Student: The site on this target, an exoribonuclease phosphorolytic domain-containing protein from Parachela, has a single tryptophan, set in a strand near helices bearing arginines and lysines.

The target sequence is: MANMEVDMEEAKKTGRALVPADCEPAFVRRDGGSSLFKCGDNASTTLVGLPQRGPSRQDGLTTLQVTYSFGLVARPRRVKKIGSVNATKATLKTAQDMLILRPMAKSRIRLKVCSVQSGPSEAECAVNSTSMSLLQSSYDLKDVIAAVVYTKSASGEDVFFPSDTVLHDSRKCRRPVFRLRFNVTSQVIWMSISGPSTVQEVRKAEEVCRAAASTIFQQMRHCAAGK

The starting minibinder, 83 residues long, is: QTYDIMYQFTYNDDGLLLKVKSLYREVDDYDDDFDFPDFDDDDFDFDDDDADIIIITNTFTYDSNGTLTGEKTETRRRERRRR

How do they meet?

Tutor: Every structure and binding outcome here comes from a prediction model, and none is measured. The binder's first strand pairs with the target strand carrying Trp190, through backbone hydrogen bonds to target Ile189, Met191 and Ile193. An acidic binder loop, dotted with aromatic residues, reaches Trp190 and the helix holding target Asn86 and Lys89. Each candidate is compared with its parent, the best design so far.

Student: What does Phe36Asp do in that loop?

Tutor: Predicted binding is essentially unchanged, so the parent stays. Phe36 lies against target Trp190 and Ser192, whereas aspartate only grazes Arg171. The binder shifts, and new contacts from its Phe34 and Asp41 to target Arg171 may compensate.

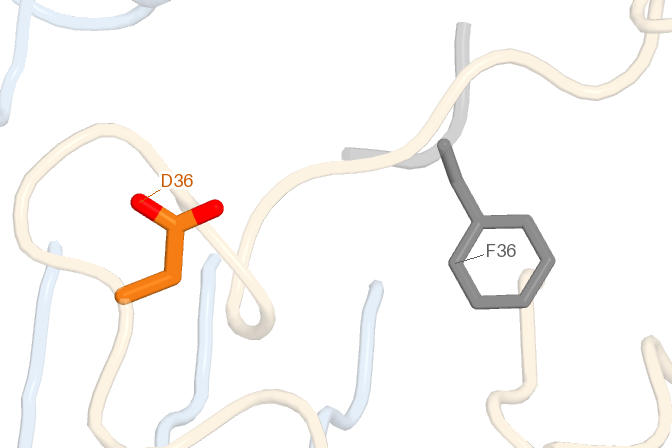
Phe36Asp, with the old binder overlaid on the new pose, old side chain gray and new orange; target residues, blue in close-ups, are too distant to appear. Dashes in these pictures mark polar contacts in a single prediction; the description keeps to bonds found in a majority of the models.

Student: And Met6Gln, in the first strand?

Tutor: Predicted binding is improved, and this becomes the parent. Both side chains rest on target Trp190 and Ser192, so the local contacts don't explain the gain. In the loop, binder Phe36 leaves those residues, and its backbone and that of Asp38 hydrogen-bond to target Asn86.

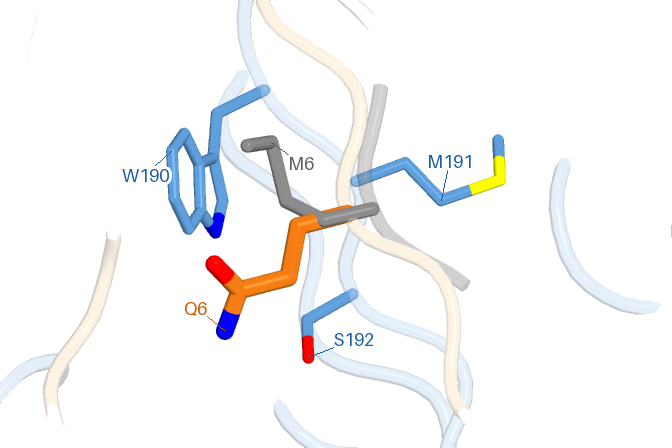
Met6Gln beside target Trp190, Met191 and Ser192.

Student: What about Tyr11Leu, further along the strand?

Tutor: It is predicted to be severely damaging and is dropped. Tyr11 sits against target Gln187, Val188 and Ile189 and hydrogen-bonds to the Val188 backbone. With leucine, which lacks both ring and hydroxyl, the binder cannot be placed reliably.

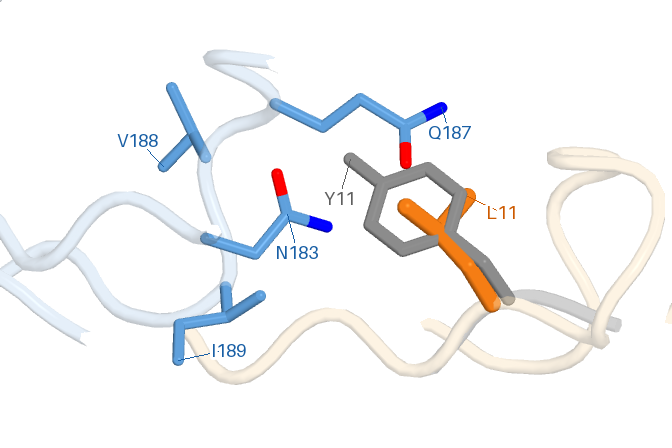
Tyr11Leu overlaid on the parent's pose, with target Asn183, Gln187, Val188 and Ile189.

Student: How does the loop substitution Phe44Leu fare?

Tutor: It is predicted to be tolerated, though it isn't kept. Neither residue makes lasting contact with the target, which probably explains the indifference.

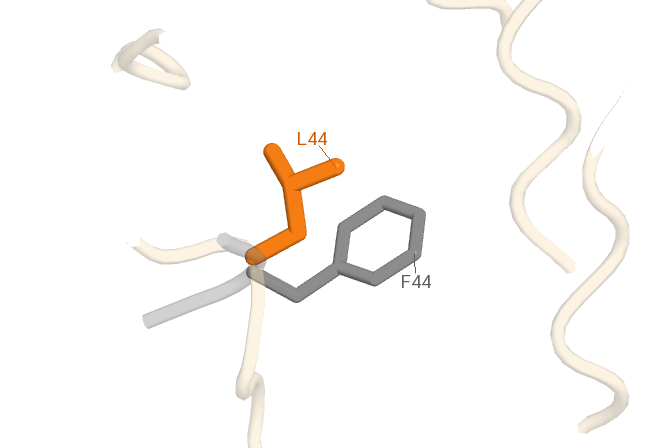
Phe44Leu, with no target residue near enough to show.

Student: What if Asp38Gln removes a charge from the loop?

Tutor: Predicted binding is about unchanged, and the parent stands. Glutamine preserves the backbone hydrogen bonds to target Asn86 and Lys89 and the packing against Asn86 and Trp190. A hydrogen bond replaces the salt bridge to target Arg181, suggesting that a neutral polar partner suffices.

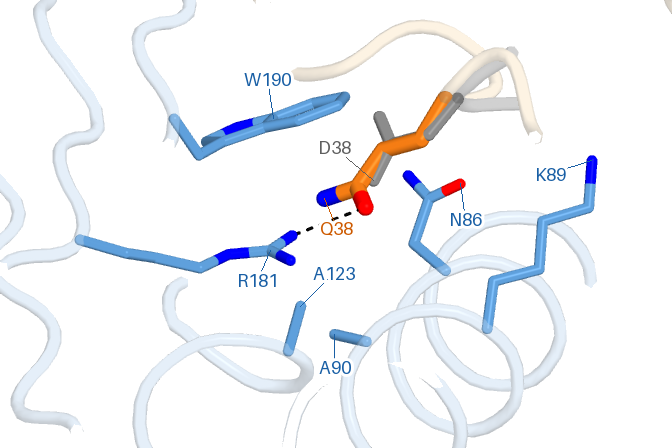
Asp38Gln among target residues including Asn86, Lys89, Arg181 and Trp190.

Student: What happens with Tyr11Thr?

Tutor: Predicted binding is sharply reduced, so tyrosine stays. No dependable pose emerges. Threonine has a hydroxyl, but is probably too short to reproduce tyrosine's bond to the target Val188 backbone or its coverage of Gln187 and Ile189.

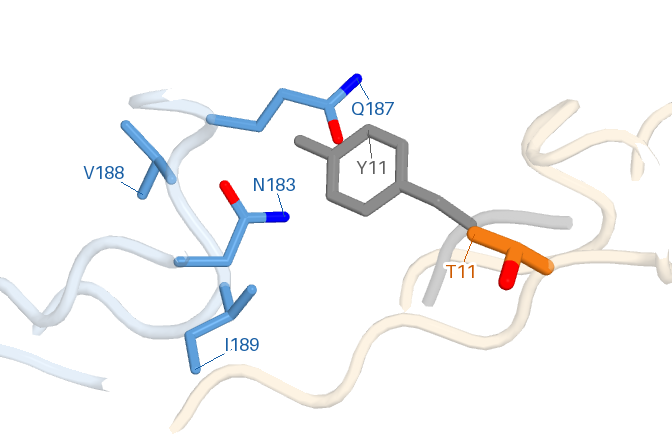
Tyr11Thr placed on the parent's pose, near target Asn183, Gln187, Val188 and Ile189.

Student: And Asp32Gln, in the loop?

Tutor: This candidate leaves predicted binding roughly unchanged and is set aside. Both residues hydrogen-bond to target Arg171 through their backbone, which needs no particular side chain.

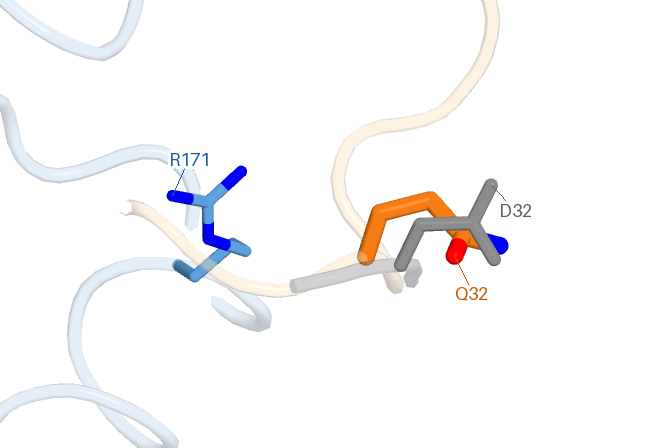
Asp32Gln next to target Arg171.

Student: Phe9Tyr adds a hydroxyl to a ring on the strand. What follows?

Tutor: The substitution is predicted to be tolerated, without displacing the parent. Either ring lies against target Val188 and Ile189, and the backbone pairing with Ile189 persists. Binder Tyr30 loses contact with target Gly195 and Pro196, at no evident cost.

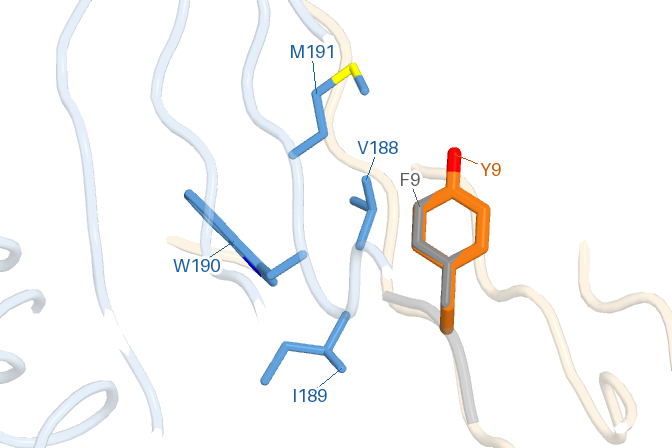
Phe9Tyr with target Val188, Ile189, Trp190 and Met191.

Student: How about Tyr11Asp?

Tutor: It is predicted to be highly damaging and is discarded. Tyrosine's contacts around target Val188 give way to an uncertain placement of the binder. Hydrophobic, polar and acidic replacements all fare poorly, suggesting that this spot needs the reach of the ring, perhaps with its hydroxyl.

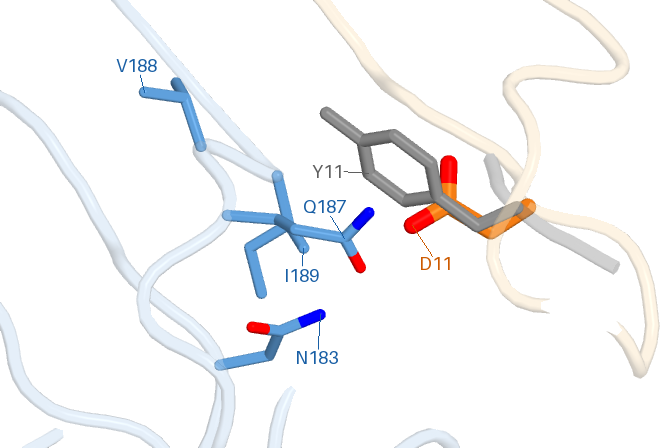
Tyr11Asp superimposed on the parent's pose, with target Asn183, Gln187, Val188 and Ile189.

Student: What does a ring in the loop do, with Asp32Tyr?

Tutor: Predicted binding is virtually unchanged, and aspartate stays. The backbone hydrogen bond to target Arg171 dwindles to a glancing contact, so that bond seems to matter little in this parent.

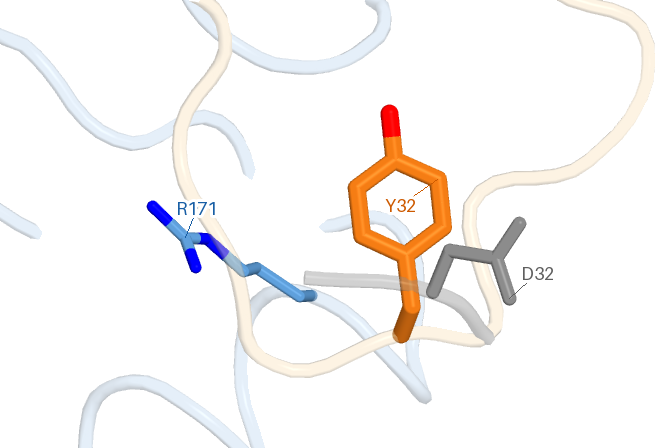
Asp32Tyr near target Arg171.

Student: Suppose Gln8Asn in the strand comes with Phe36Asp.

Tutor: The pair is predicted to be tolerated but isn't adopted. Gln8 only skims target Lys93, Ile189 and Trp190, and asparagine skims the latter two. Position 36 loses its backbone bond to target Asn86. The pose moves, and salt bridges from binder Asp41 and Asp42 to target Arg171 and Arg179, respectively, may offset the losses.

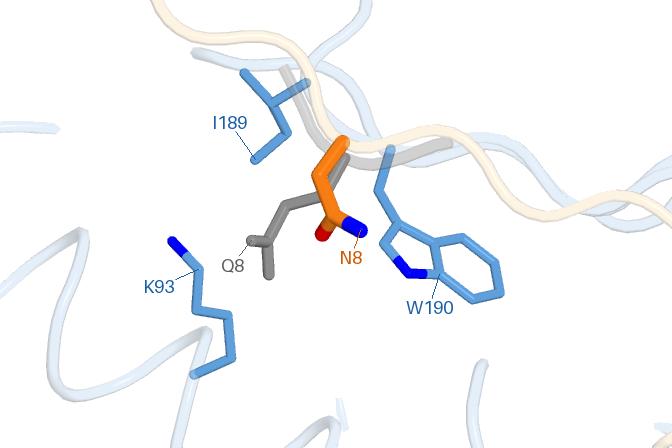
Gln8Asn with target Lys93, Ile189 and Trp190.

Student: And the loop neighbours Asp33Tyr and Phe34Thr together?

Tutor: Predicted binding is more or less unchanged, so neither is retained. Both original residues just brush target Arg171. Tyr33 now settles against it, while Thr34 has no stable partner. Binder Pro37 gains contact with target Ile82, but binder Asp32 loses its bond to Arg171, apparently an even trade overall.

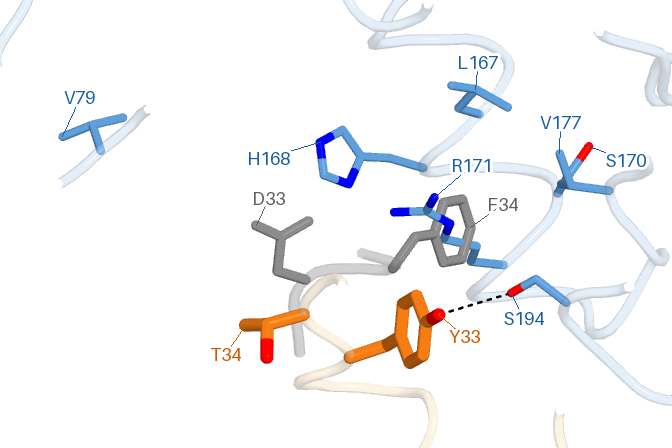
Asp33Tyr and Phe34Thr amid target residues including Val79, Arg171 and Ser194.

Student: What of Ile5Ser in the strand with Asp35Trp in the loop?

Tutor: Together they are predicted to be tolerated, and the parent remains. Serine keeps isoleucine's backbone pairing with target Ile193. Position 35 exchanges a salt bridge to target Arg179 for hydrophobic contact with Val79, Ile82 and Pro120. These effects may balance, but the substitutions can't be judged separately.

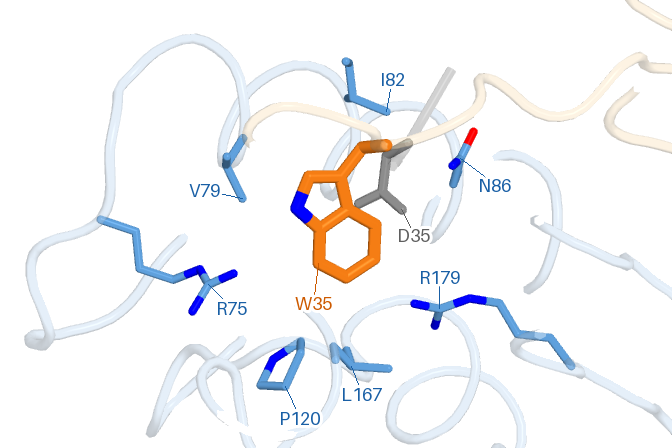
Asp35Trp among target residues including Val79, Ile82, Pro120 and Arg179.

Student: How does Gln6Phe turn out?

Tutor: It is predicted to be advantageous, giving a new parent. Like glutamine, phenylalanine contacts target Trp190 and Ser192. A ring may suit the tryptophan, but hydrophobicity alone is no explanation, since glutamine outperforms methionine. Changes elsewhere may contribute: binder Asp4 moves its hydrogen bond from target Gly195 to Ser194, binder Asp33 meets target Ile82, and binder Phe36 leans on target Asn86.

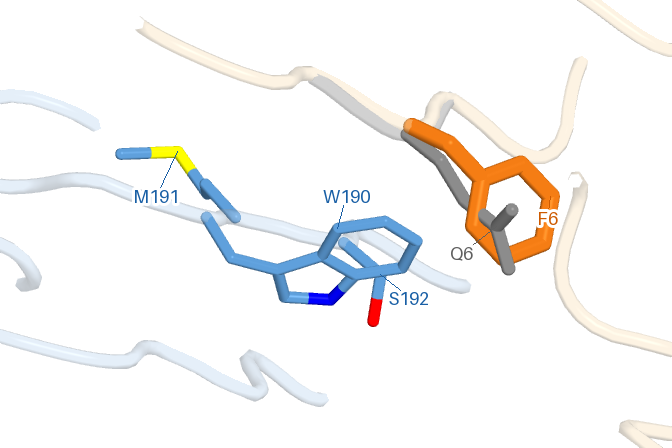
Gln6Phe beside target Trp190, Met191 and Ser192.

Student: And Phe36Leu on this parent?

Tutor: Predicted binding is greatly reduced, so phenylalanine stays. Leucine keeps the backbone bonds to target Asn86 and Lys89 and still touches Asn86, but loses the ring's contacts with Ala123 and Trp190. The ring now seems to fill a space that leucine cannot. Aspartate's tolerance here belongs to earlier parents, where the loop sits differently and the binder shifts in response.

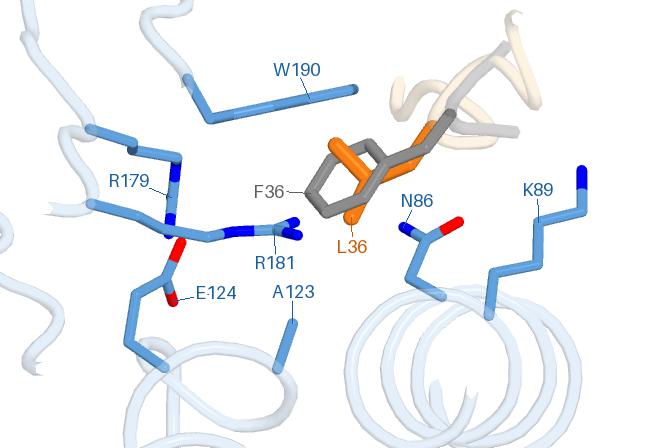
Phe36Leu among target residues including Asn86, Lys89, Ala123 and Trp190.

Student: What about Phe6His combined with Asp35Glu?

Tutor: Predicted binding is improved, and both pass into the parent. His6 hydrogen-bonds to target Ser192, replacing phenylalanine's packing there and on Trp190. Asp35 hardly reaches the target helix, whereas the longer glutamate rests on Val85 and forms a salt bridge with Lys89. Binder Gln8 also gains contact with Trp190. Either substitution, or both, could be responsible.

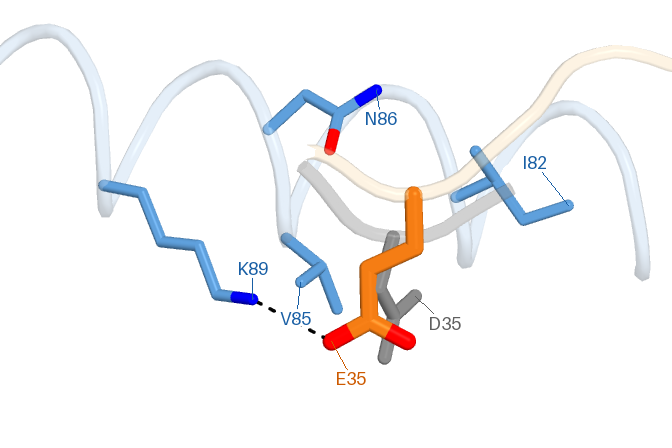
Asp35Glu with target Ile82, Val85, Asn86 and Lys89.

Student: What do Tyr30Gln and Asp32Glu do together in the loop?

Tutor: They are predicted to be strongly damaging and are not kept. Tyr30 covers target Arg174, Ser194, Gly195 and Pro196, and in this parent Asp32 forms a salt bridge with target Arg78. Neither replacement holds a steady contact, and the pose shifts. Losing the ring, the bridge or both could account for it.

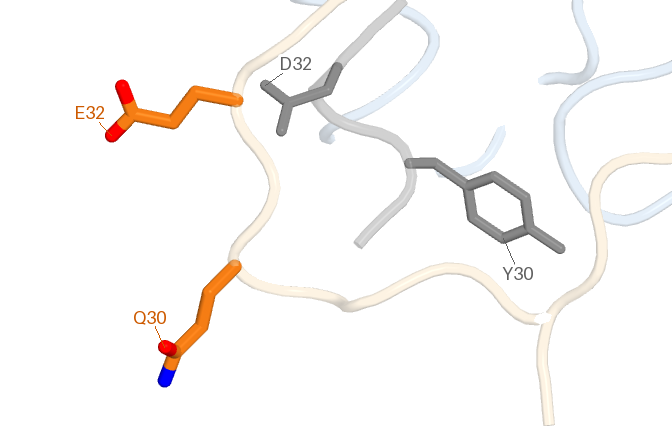
Tyr30Gln and Asp32Glu, with the old binder overlaid on the new pose and no target residue close enough to draw.

Student: Which design comes out best overall?

Tutor: The one with Met6His and Asp35Glu relative to the start. Its predicted binding is greatly improved, and its interface is modelled with confidence.

Its sequence is: QTYDIHYQFTYNDDGLLLKVKSLYREVDDYDDDFEFPDFDDDDFDFDDDDADIIIITNTFTYDSNGTLTGEKTETRRRERRRR

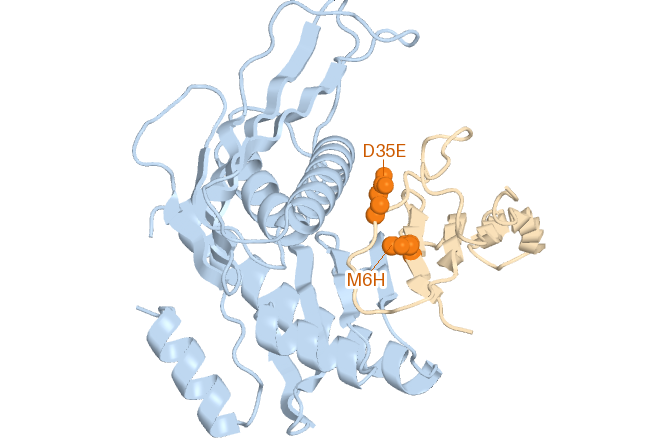
The whole final complex, with the target pale blue, the binder pale orange, and the Met6His and Asp35Glu side chains as orange spheres.

Student: So what does this target want from a binder?

Tutor: The predictions favor a strand whose positions 5, 7 and 9 pair through the backbone with target Ile193, Met191 and Ile189. Position 9 accepts phenylalanine or tyrosine, while position 11 wants tyrosine against target Gln187 to Ile189. Position 6 follows no simple rule, but the best combination has histidine there, bonding to target Ser192, with glutamate at 35 reaching target Lys89.

In the loop, they favor phenylalanine at 36 against target Ala123 and Trp190, and keeping binder Tyr30 and Asp32 together, the ring by target Pro196 and the acid by Arg78. Acids complement this basic surface, though not every charge is needed: in an earlier parent, binder positions 32 and 38 accept neutral residues.

They argue against leucine, threonine or aspartate at 11, against combining Tyr30Gln with Asp32Glu, and against leucine at 36 once that ring is seated by target Ala123 and Trp190.